# Editing a minibinder against ComJ

The target is competence protein J (ComJ) from Hyphomicrobiales, or possibly one domain of it: MTVLHTTELEIFADYFQFYLQDEAVDEDWGTFWTDETVERMLAVGDCSVGIATARNMNVPVVLSVHDEAPEADFGEWELVNECSFRVRSGQMMLIGCTEGAPQERARFSLAPGSYRLRVSYVGLDDLSDDGLEGDDFYRLQIWPGPFGETRTLKERAGAAG

The starting binder is an 86-residue helical miniprotein: MEEKVERVLESIVNESLSREERARELSRAIFKLTSEELKEVARRALERLRERIEAGEDVERYLLHYAAAAIGFLQALPIIERRERR

Folding the sequences together gives this model.
Amino acid sequence: MTVLHTTELEIFADYFQFYLQDEAVDEDWGTFWTDETVERMLAVGDCSVGIATARNMNVPVVLSVHDEAPEADFGEWELVNECSFRVRSGQMMLIGCTEGAPQERARFSLAPGSYRLRVSYVGLDDLSDDGLEGDDFYRLQIWPGPFGETRTLKERAGAAG
Amino acid sequence: MEEKVERVLESIVNESLSREERARELSRAIFKLTSEELKEVARRALERLRERIEAGEDVERYLLHYAAAAIGFLQALPIIERRERR
Repeated sequence: MTVLHTTELEIFADYFQFYLQDEAVDEDWGTFWTDETVERMLAVGDCSVGIATARNMNVPVVLSVHDEAPEADFGEWELVNECSFRVRSGQMMLIGCTEGAPQERARFSLAPGSYRLRVSYVGLDDLSDDGLEGDDFYRLQIWPGPFGETRTLKERAGAAG
Repeated sequence: MEEKVERVLESIVNESLSREERARELSRAIFKLTSEELKEVARRALERLRERIEAGEDVERYLLHYAAAAIGFLQALPIIERRERR
């Protein structure tokens, strides 16, 4: 397994959400979120993926692109989801829902095709009373692979609360 | 309750706030709400969006904030519910 690209950045997760998507595709994110996807903290379209966050602030994100599925190393993470998305234009971005354009460092290229995404979450319960301070952190791992179903690989402890 | 709910709704579309200022103010406000109050804010945000669309108004960026806010408040709801059980 080889890491082809990696970046660490902060994403302004306005309204507790940010998106991974193909820049050329316009999907209606409003239809992605249901009771199930809100609880799962992941909402999947065809060419985009919505990620719920614990804070509606700048949150730390690490993104990496791999040539094959990375090791299943879930021990330090609180929630782990895996899903698919498609790349059509090859120009990808991470973007908050109220941003007009992504940060330049939030752009990256992928060859068109089908990809798997693994999203790992930690620090989800370590928030100040007003929700502004916290240690929540989000890891996104991407690799080429057949389009497949969304799965939760590790559930939060006490999933209802 | 009524005053807290309305203040949140007014903050969503407050043009004098930057995105960051609004996010901070909203976080402070919603984490003081009960889960029932937060559900009411989300419901009213969607109702206001629907009313403006039905009135034939162009959907402006700040009107789209009502939709994004309703989604975001639902994502905060489990956190508030957990705190209420403590």

The site centres on the target's aromatic F12, Y15 and F16. Beside them lie an acidic loop running from D125 to L132 and a helical stretch carrying D35, V38 and E39. The binder meets this surface with helices 2 and 4.

All structures and binding outcomes here are computed, not measured. Each design is made from the running best and compared with it, beginning with the starting sequence.

## R82H

With R82H, predicted binding goes down sharply. The binder's R82, on helix 4, forms a salt bridge with target D125 and a hydrogen bond to the backbone of target G161, despite the like charge of target R156 nearby. The histidine variant finds no reliable placement. A shorter, mostly neutral side chain is probably a poor partner for the aspartate.

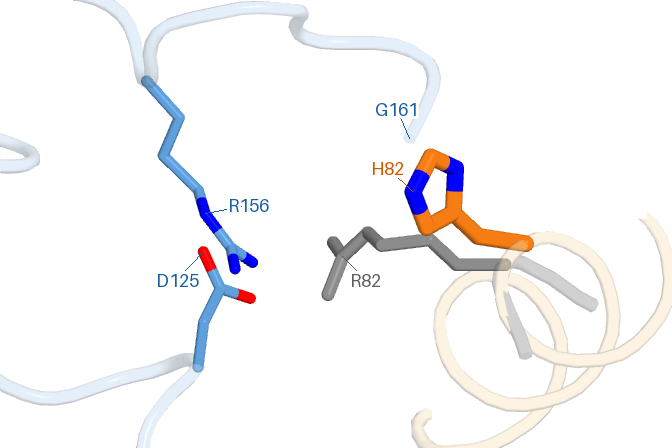
R82H laid onto the earlier pose, with the old side chain gray, the new one orange and target D125, R156 and G161 blue. In every panel, a dashed line is a polar contact in that particular model; a bond that most other predictions lack is treated as absent in the text.

## I12L

If I12L is engineered into this binder, ComJ is predicted to find it an essentially unchanged partner. On helix 1, isoleucine only grazes target Y15, while leucine rests against it. The extra contact brings no clear benefit, so I12 stays.

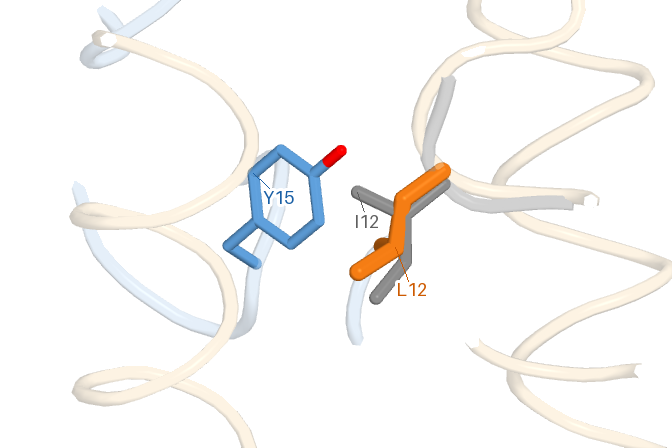
I12L beside target Y15.

## L17A, H65L and Q75R

The binder with L17A, H65L and Q75R is predicted to underperform the running best. Loop position 17 has no lasting target contact either way. On helix 4, L65 replaces a hydrogen bond to target Y15 with packing. R75 keeps target A52 but trades F16 and V38 for M41, and sits near the target's positive R156. The lost bond or the repulsion could be responsible, but this design cannot separate them.

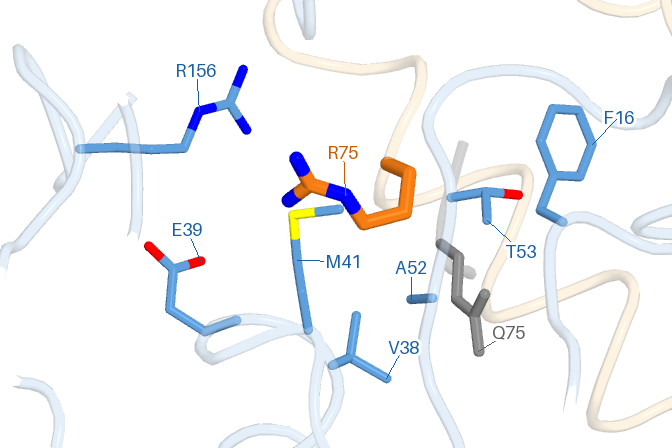
Q75R among target F16, V38, M41, A52 and R156.

## F31G

F31G sends predicted binding far down. The binder's F31, on helix 2, lies against target F16, D130 and G131, linking the aromatic centre to the acidic loop. Glycine keeps none of this. Binder I79 also loses target L127, and binder R83 loses its hydrogen bonds to the backbone of target S128 and D129, which suggests that the ring supports the wider grip on this loop.

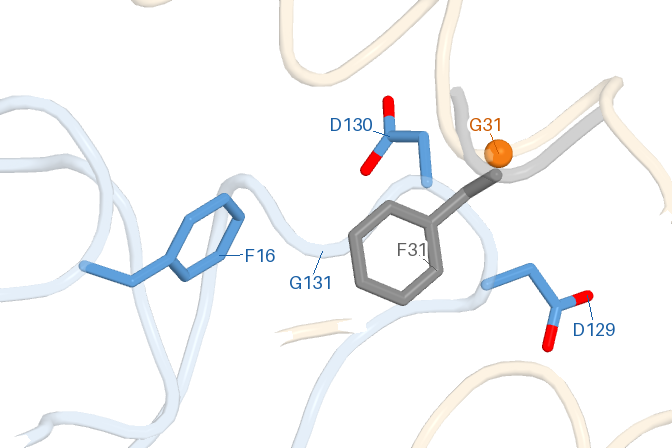
F31G with target F16, D129, D130 and G131.

## H65L

With H65L alone, the target is expected to find the binder much the same partner. The hydrogen bond to target Y15 gives way to a glancing contact, and packing shifts elsewhere: binder F31 picks up target L127, for example, as binder I79 loses it. That bond looks dispensable, so its loss alone is unlikely to explain the earlier triple edit. H65 stays.

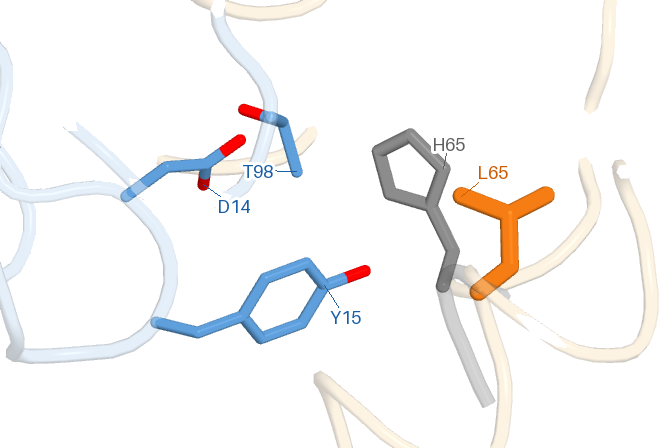
H65L near target D14, Y15 and T98.

## R82Y

The binder with R82Y falls behind the running best in predicted binding. It adopts a different pose, in which tyrosine lies against target D35, V38 and E39 and hydrogen bonds to E39. These contacts apparently do not make up for the original arrangement and its salt bridge to target D125.

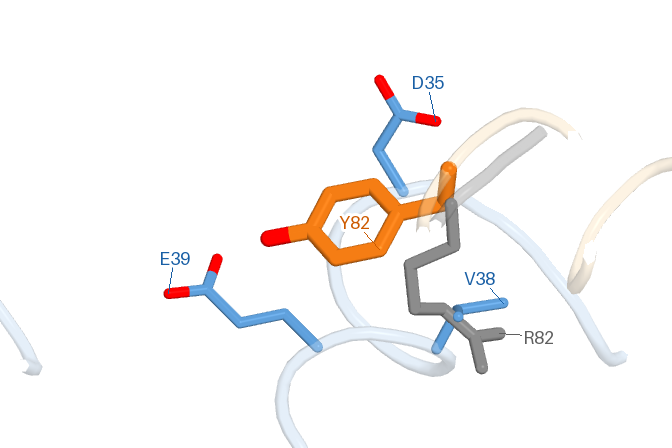
R82Y near target D35, V38 and E39, with the old binder laid onto the new pose.

## S27K, G72V and R83Y

With S27K, G72V and R83Y, predicted binding drops steeply, and no dependable pose emerges. In the running best, binder S27 and R83 hydrogen bond to the backbone of the target's acidic loop, while binder G72 just brushes target Y15, F16 and Q17. Broken bonds or crowding at the two formerly small positions could each contribute.

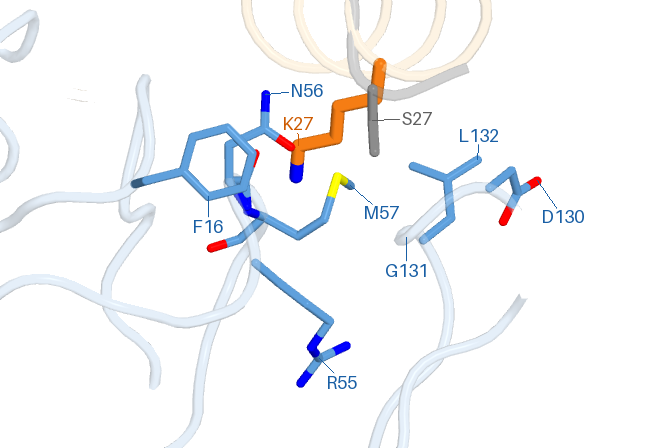
S27K laid onto the earlier pose, near target F16, N56, D130 and L132.

## F31L

Put F31L into the binder and the target is predicted to find it a looser partner. Leucine keeps target D130 but loses F16 and G131, and binder I79 lets go of target L127. A new salt bridge from binder R28 to target D130 does not compensate. The penalty is smaller than with glycine, as if hydrophobic bulk partly replaces the ring.

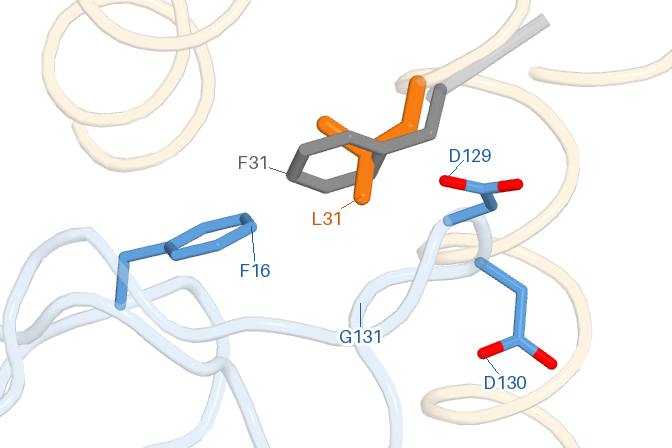
F31L with target F16, D129, D130 and G131.

## R82K

The binder with R82K roughly matches the running best in predicted binding. Lysine only skims target D125, while binder L64 gains contact with target C97. Since histidine and tyrosine both fare worse, a positive charge here may matter more than arginine's exact bonds. R82 is retained.

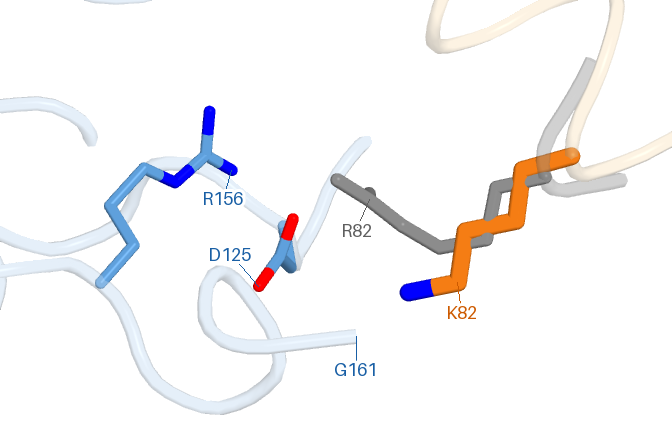
R82K with target D125, R156 and G161.

## I30M

With I30M, predicted binding goes down. On helix 2, isoleucine contacts target F16, and methionine also reaches target Y15 and N56. The pose shifts, however, pulling binder R19 and A23 off target F12 and breaking A23's backbone hydrogen bond to target N56. The longer side chain seems to unseat the helix, at a cost that new salt bridges to target D130 and E133 do not repay.

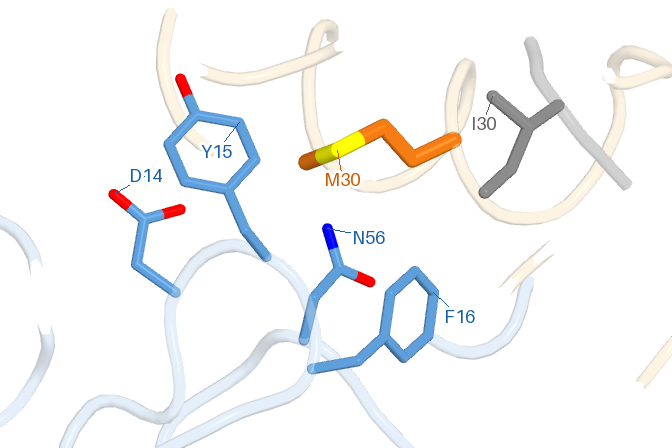
I30M among target D14, Y15, F16 and N56.

## P78R

If P78R is engineered in, the target is predicted to find the binder a tighter partner. Proline on helix 4 makes no sustained target contact, whereas arginine forms salt bridges with target D35 and E39. Pairing with these acids is the likely benefit, and removing a proline may also help the helix. Elsewhere, binder R22 engages target D14 and Y15, while some packing is lost, including binder I30 against target F16. This design becomes the running best.

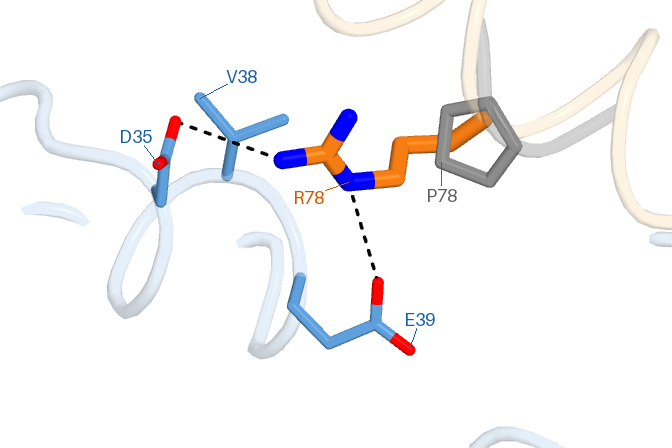
P78R with target D35, V38 and E39.

## H65R, A68K and R82Y

The binder with H65R, A68K and R82Y is predicted to trail the running best. R65 loses the hydrogen bond and most contact with target Y15. K68 bonds to the backbone of target C97, but alanine's backbone bond to target Q17 disappears. Y82 meets target D125 with a hydrogen bond in place of a salt bridge. Losing that charge fits the earlier results at 82, though any of these edits may contribute.

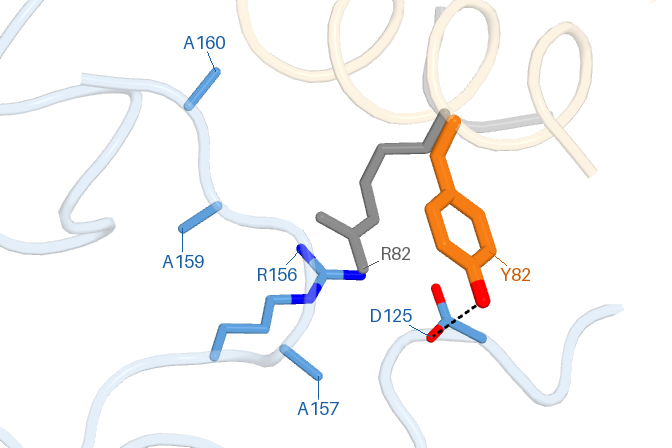
R82Y with target D125, R156 and A157.

## F31Q

Predicted binding falls a long way with F31Q. Glutamine still touches target D130 and G131 but misses F16, and binder R83 again loses its bonds to the target's loop backbone. Glycine, leucine and glutamine all lose contact with target F16 from this position, which points to ring-against-ring packing as the valuable feature.

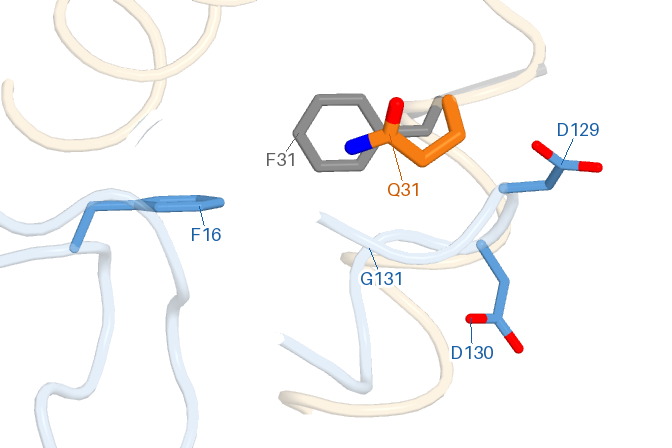
F31Q with target F16, D129, D130 and G131.

## R28Y, F31E and R85I

Given R28Y, F31E and R85I, the target is predicted to find the binder a far looser partner. No trustworthy pose remains to inspect. Beforehand, binder R28 rests on target L132 and binder R85 on target A159. Replacing the F31 ring with a negative charge beside target D130 is a natural suspect, but it is not tested alone.

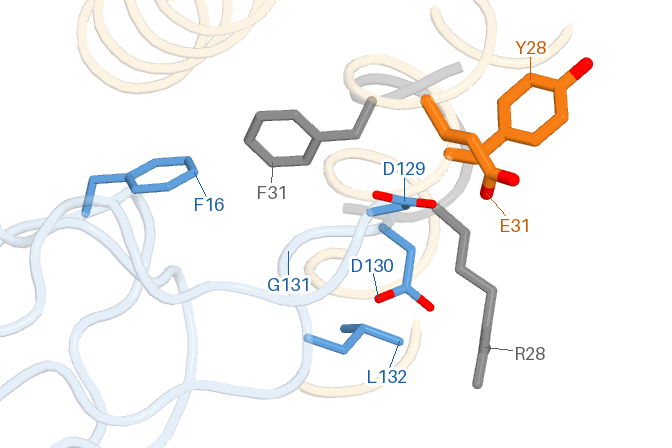
F31E and R28Y with target F16, D129, D130, G131 and L132.

## L64R

The binder with L64R is predicted to outbind the running best by a wide margin. On helix 4, leucine grazes target C97, and arginine only grazes target C97 and T98. Binder I30 regains target F16 and binder R85 meets target A160, while binder R22 loses its bonds to target D14 and Y15. These contacts do not explain so large a gain. L64R is carried forward with P78R.

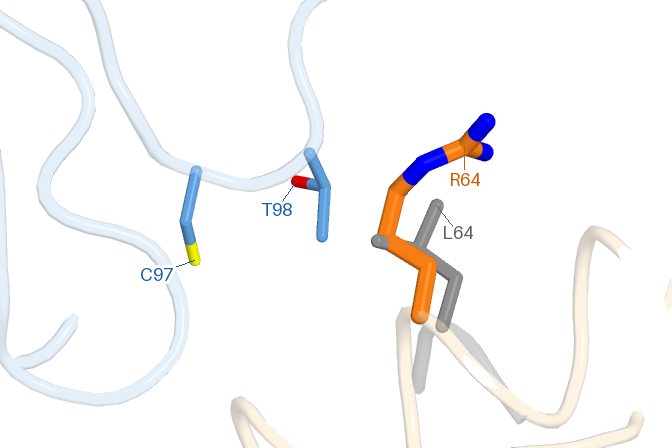
L64R beside target C97 and T98.

## R24K, A68S and R82M

With R24K, A68S and R82M, predicted binding goes down heavily. K24 on helix 2 preserves the contacts with target M57 and L132. S68 keeps target Y15 but loses C97 and the backbone bond to Q17. M82 touches target D125 without a salt bridge and gives up hydrogen bonds to the backbone of target A157 and G158. A neutral residue at 82 again accompanies a setback, although its share is unknown.

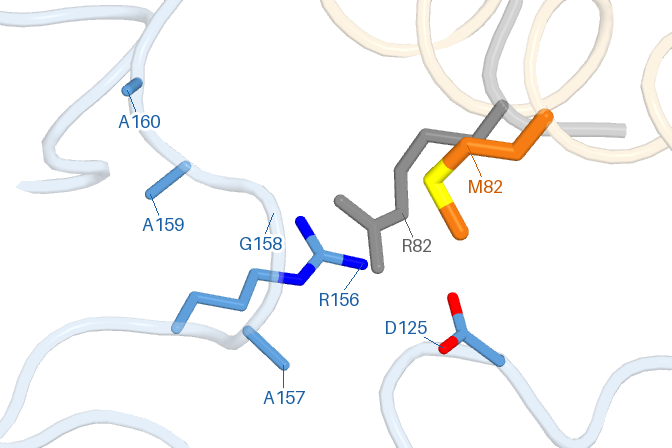
R82M with target D125, R156, A157 and G158.

## R64L, A67K and Q75R

If R64L, A67K and Q75R go in together, the target is predicted to find the binder a tighter partner. The restored L64 now sits against target W29 and T98. Where alanine had no stable contact, K67 forms a salt bridge with target D28 and lies along W29 and G30. R75 keeps target F16 and A52, adds V38 and M41, and hydrogen bonds to the V38 backbone, despite target R156 nearby.

Helix 4 thus covers more of the target, which plausibly explains the gain. No single edit can take the credit, especially as Q75R also appears in an earlier losing combination. This design becomes the running best.

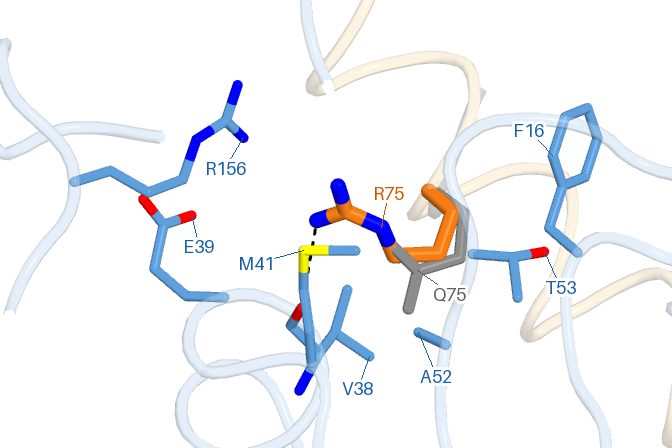
Q75R among target F16, V38, M41, A52 and R156.

## E20P, I30T and K67F

The binder with E20P, I30T and K67F is predicted to fall far short of the running best, and it cannot be placed with confidence. Proline may distort helix 2 where E20 meets target F12. Threonine offers target F16 less hydrophobic surface, and phenylalanine cannot form a salt bridge with target D28. Any of these could contribute, and none is kept.

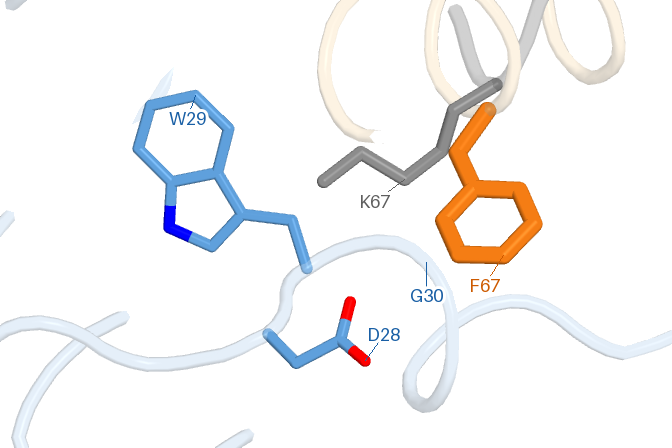
K67F with target D28, W29 and G30.

## The final design

The overall best carries A67K, Q75R and P78R, with position 64 back at leucine. Its modelled interface is confident, and it is predicted to bind far better than the starting binder.

Its sequence is: MEEKVERVLESIVNESLSREERARELSRAIFKLTSEELKEVARRALERLRERIEAGEDVERYLLHYKAAAIGFLRALRIIERRERR

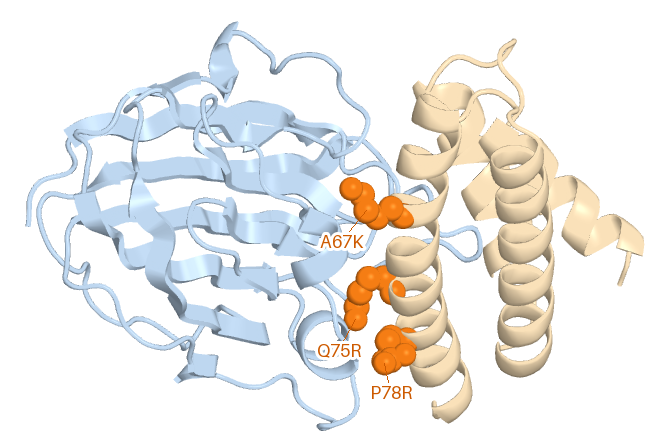
The final complex, with the target pale blue, the binder pale orange and side chains that differ from the start as orange spheres.

## What ComJ wants from a binder

The predictions favor a hydrophobic centre with positive charges around it. Binder L26, A68 and A69 cover target Y15, while binder I30, F31 and A76 cover target F16. Phenylalanine at 31 beats every replacement tried, and isoleucine is preferred to methionine at 30. Binder A23 and S27 hydrogen bond to target N56, and binder R83 holds the backbone of the acidic loop, though none of these is tested alone. Binder positions 12 and 65 tolerate leucine.

Along helix 4, the models favor arginine at 78, facing target D35 and E39, and arginine or lysine at 82, near target D125. Binder K67 and R75 are favored as a set with L64, reaching target D28, W29, V38 and M41. Without that pair, arginine is strongly favored at 64, for reasons the contacts leave unclear.

The predictions argue against removing the ring at 31, neutralizing 82, or adding contacts at the price of moving helix 2 off target F12. Larger residues at 27, 68 and 72, and proline at 20, also deserve caution, although they appear only in combinations.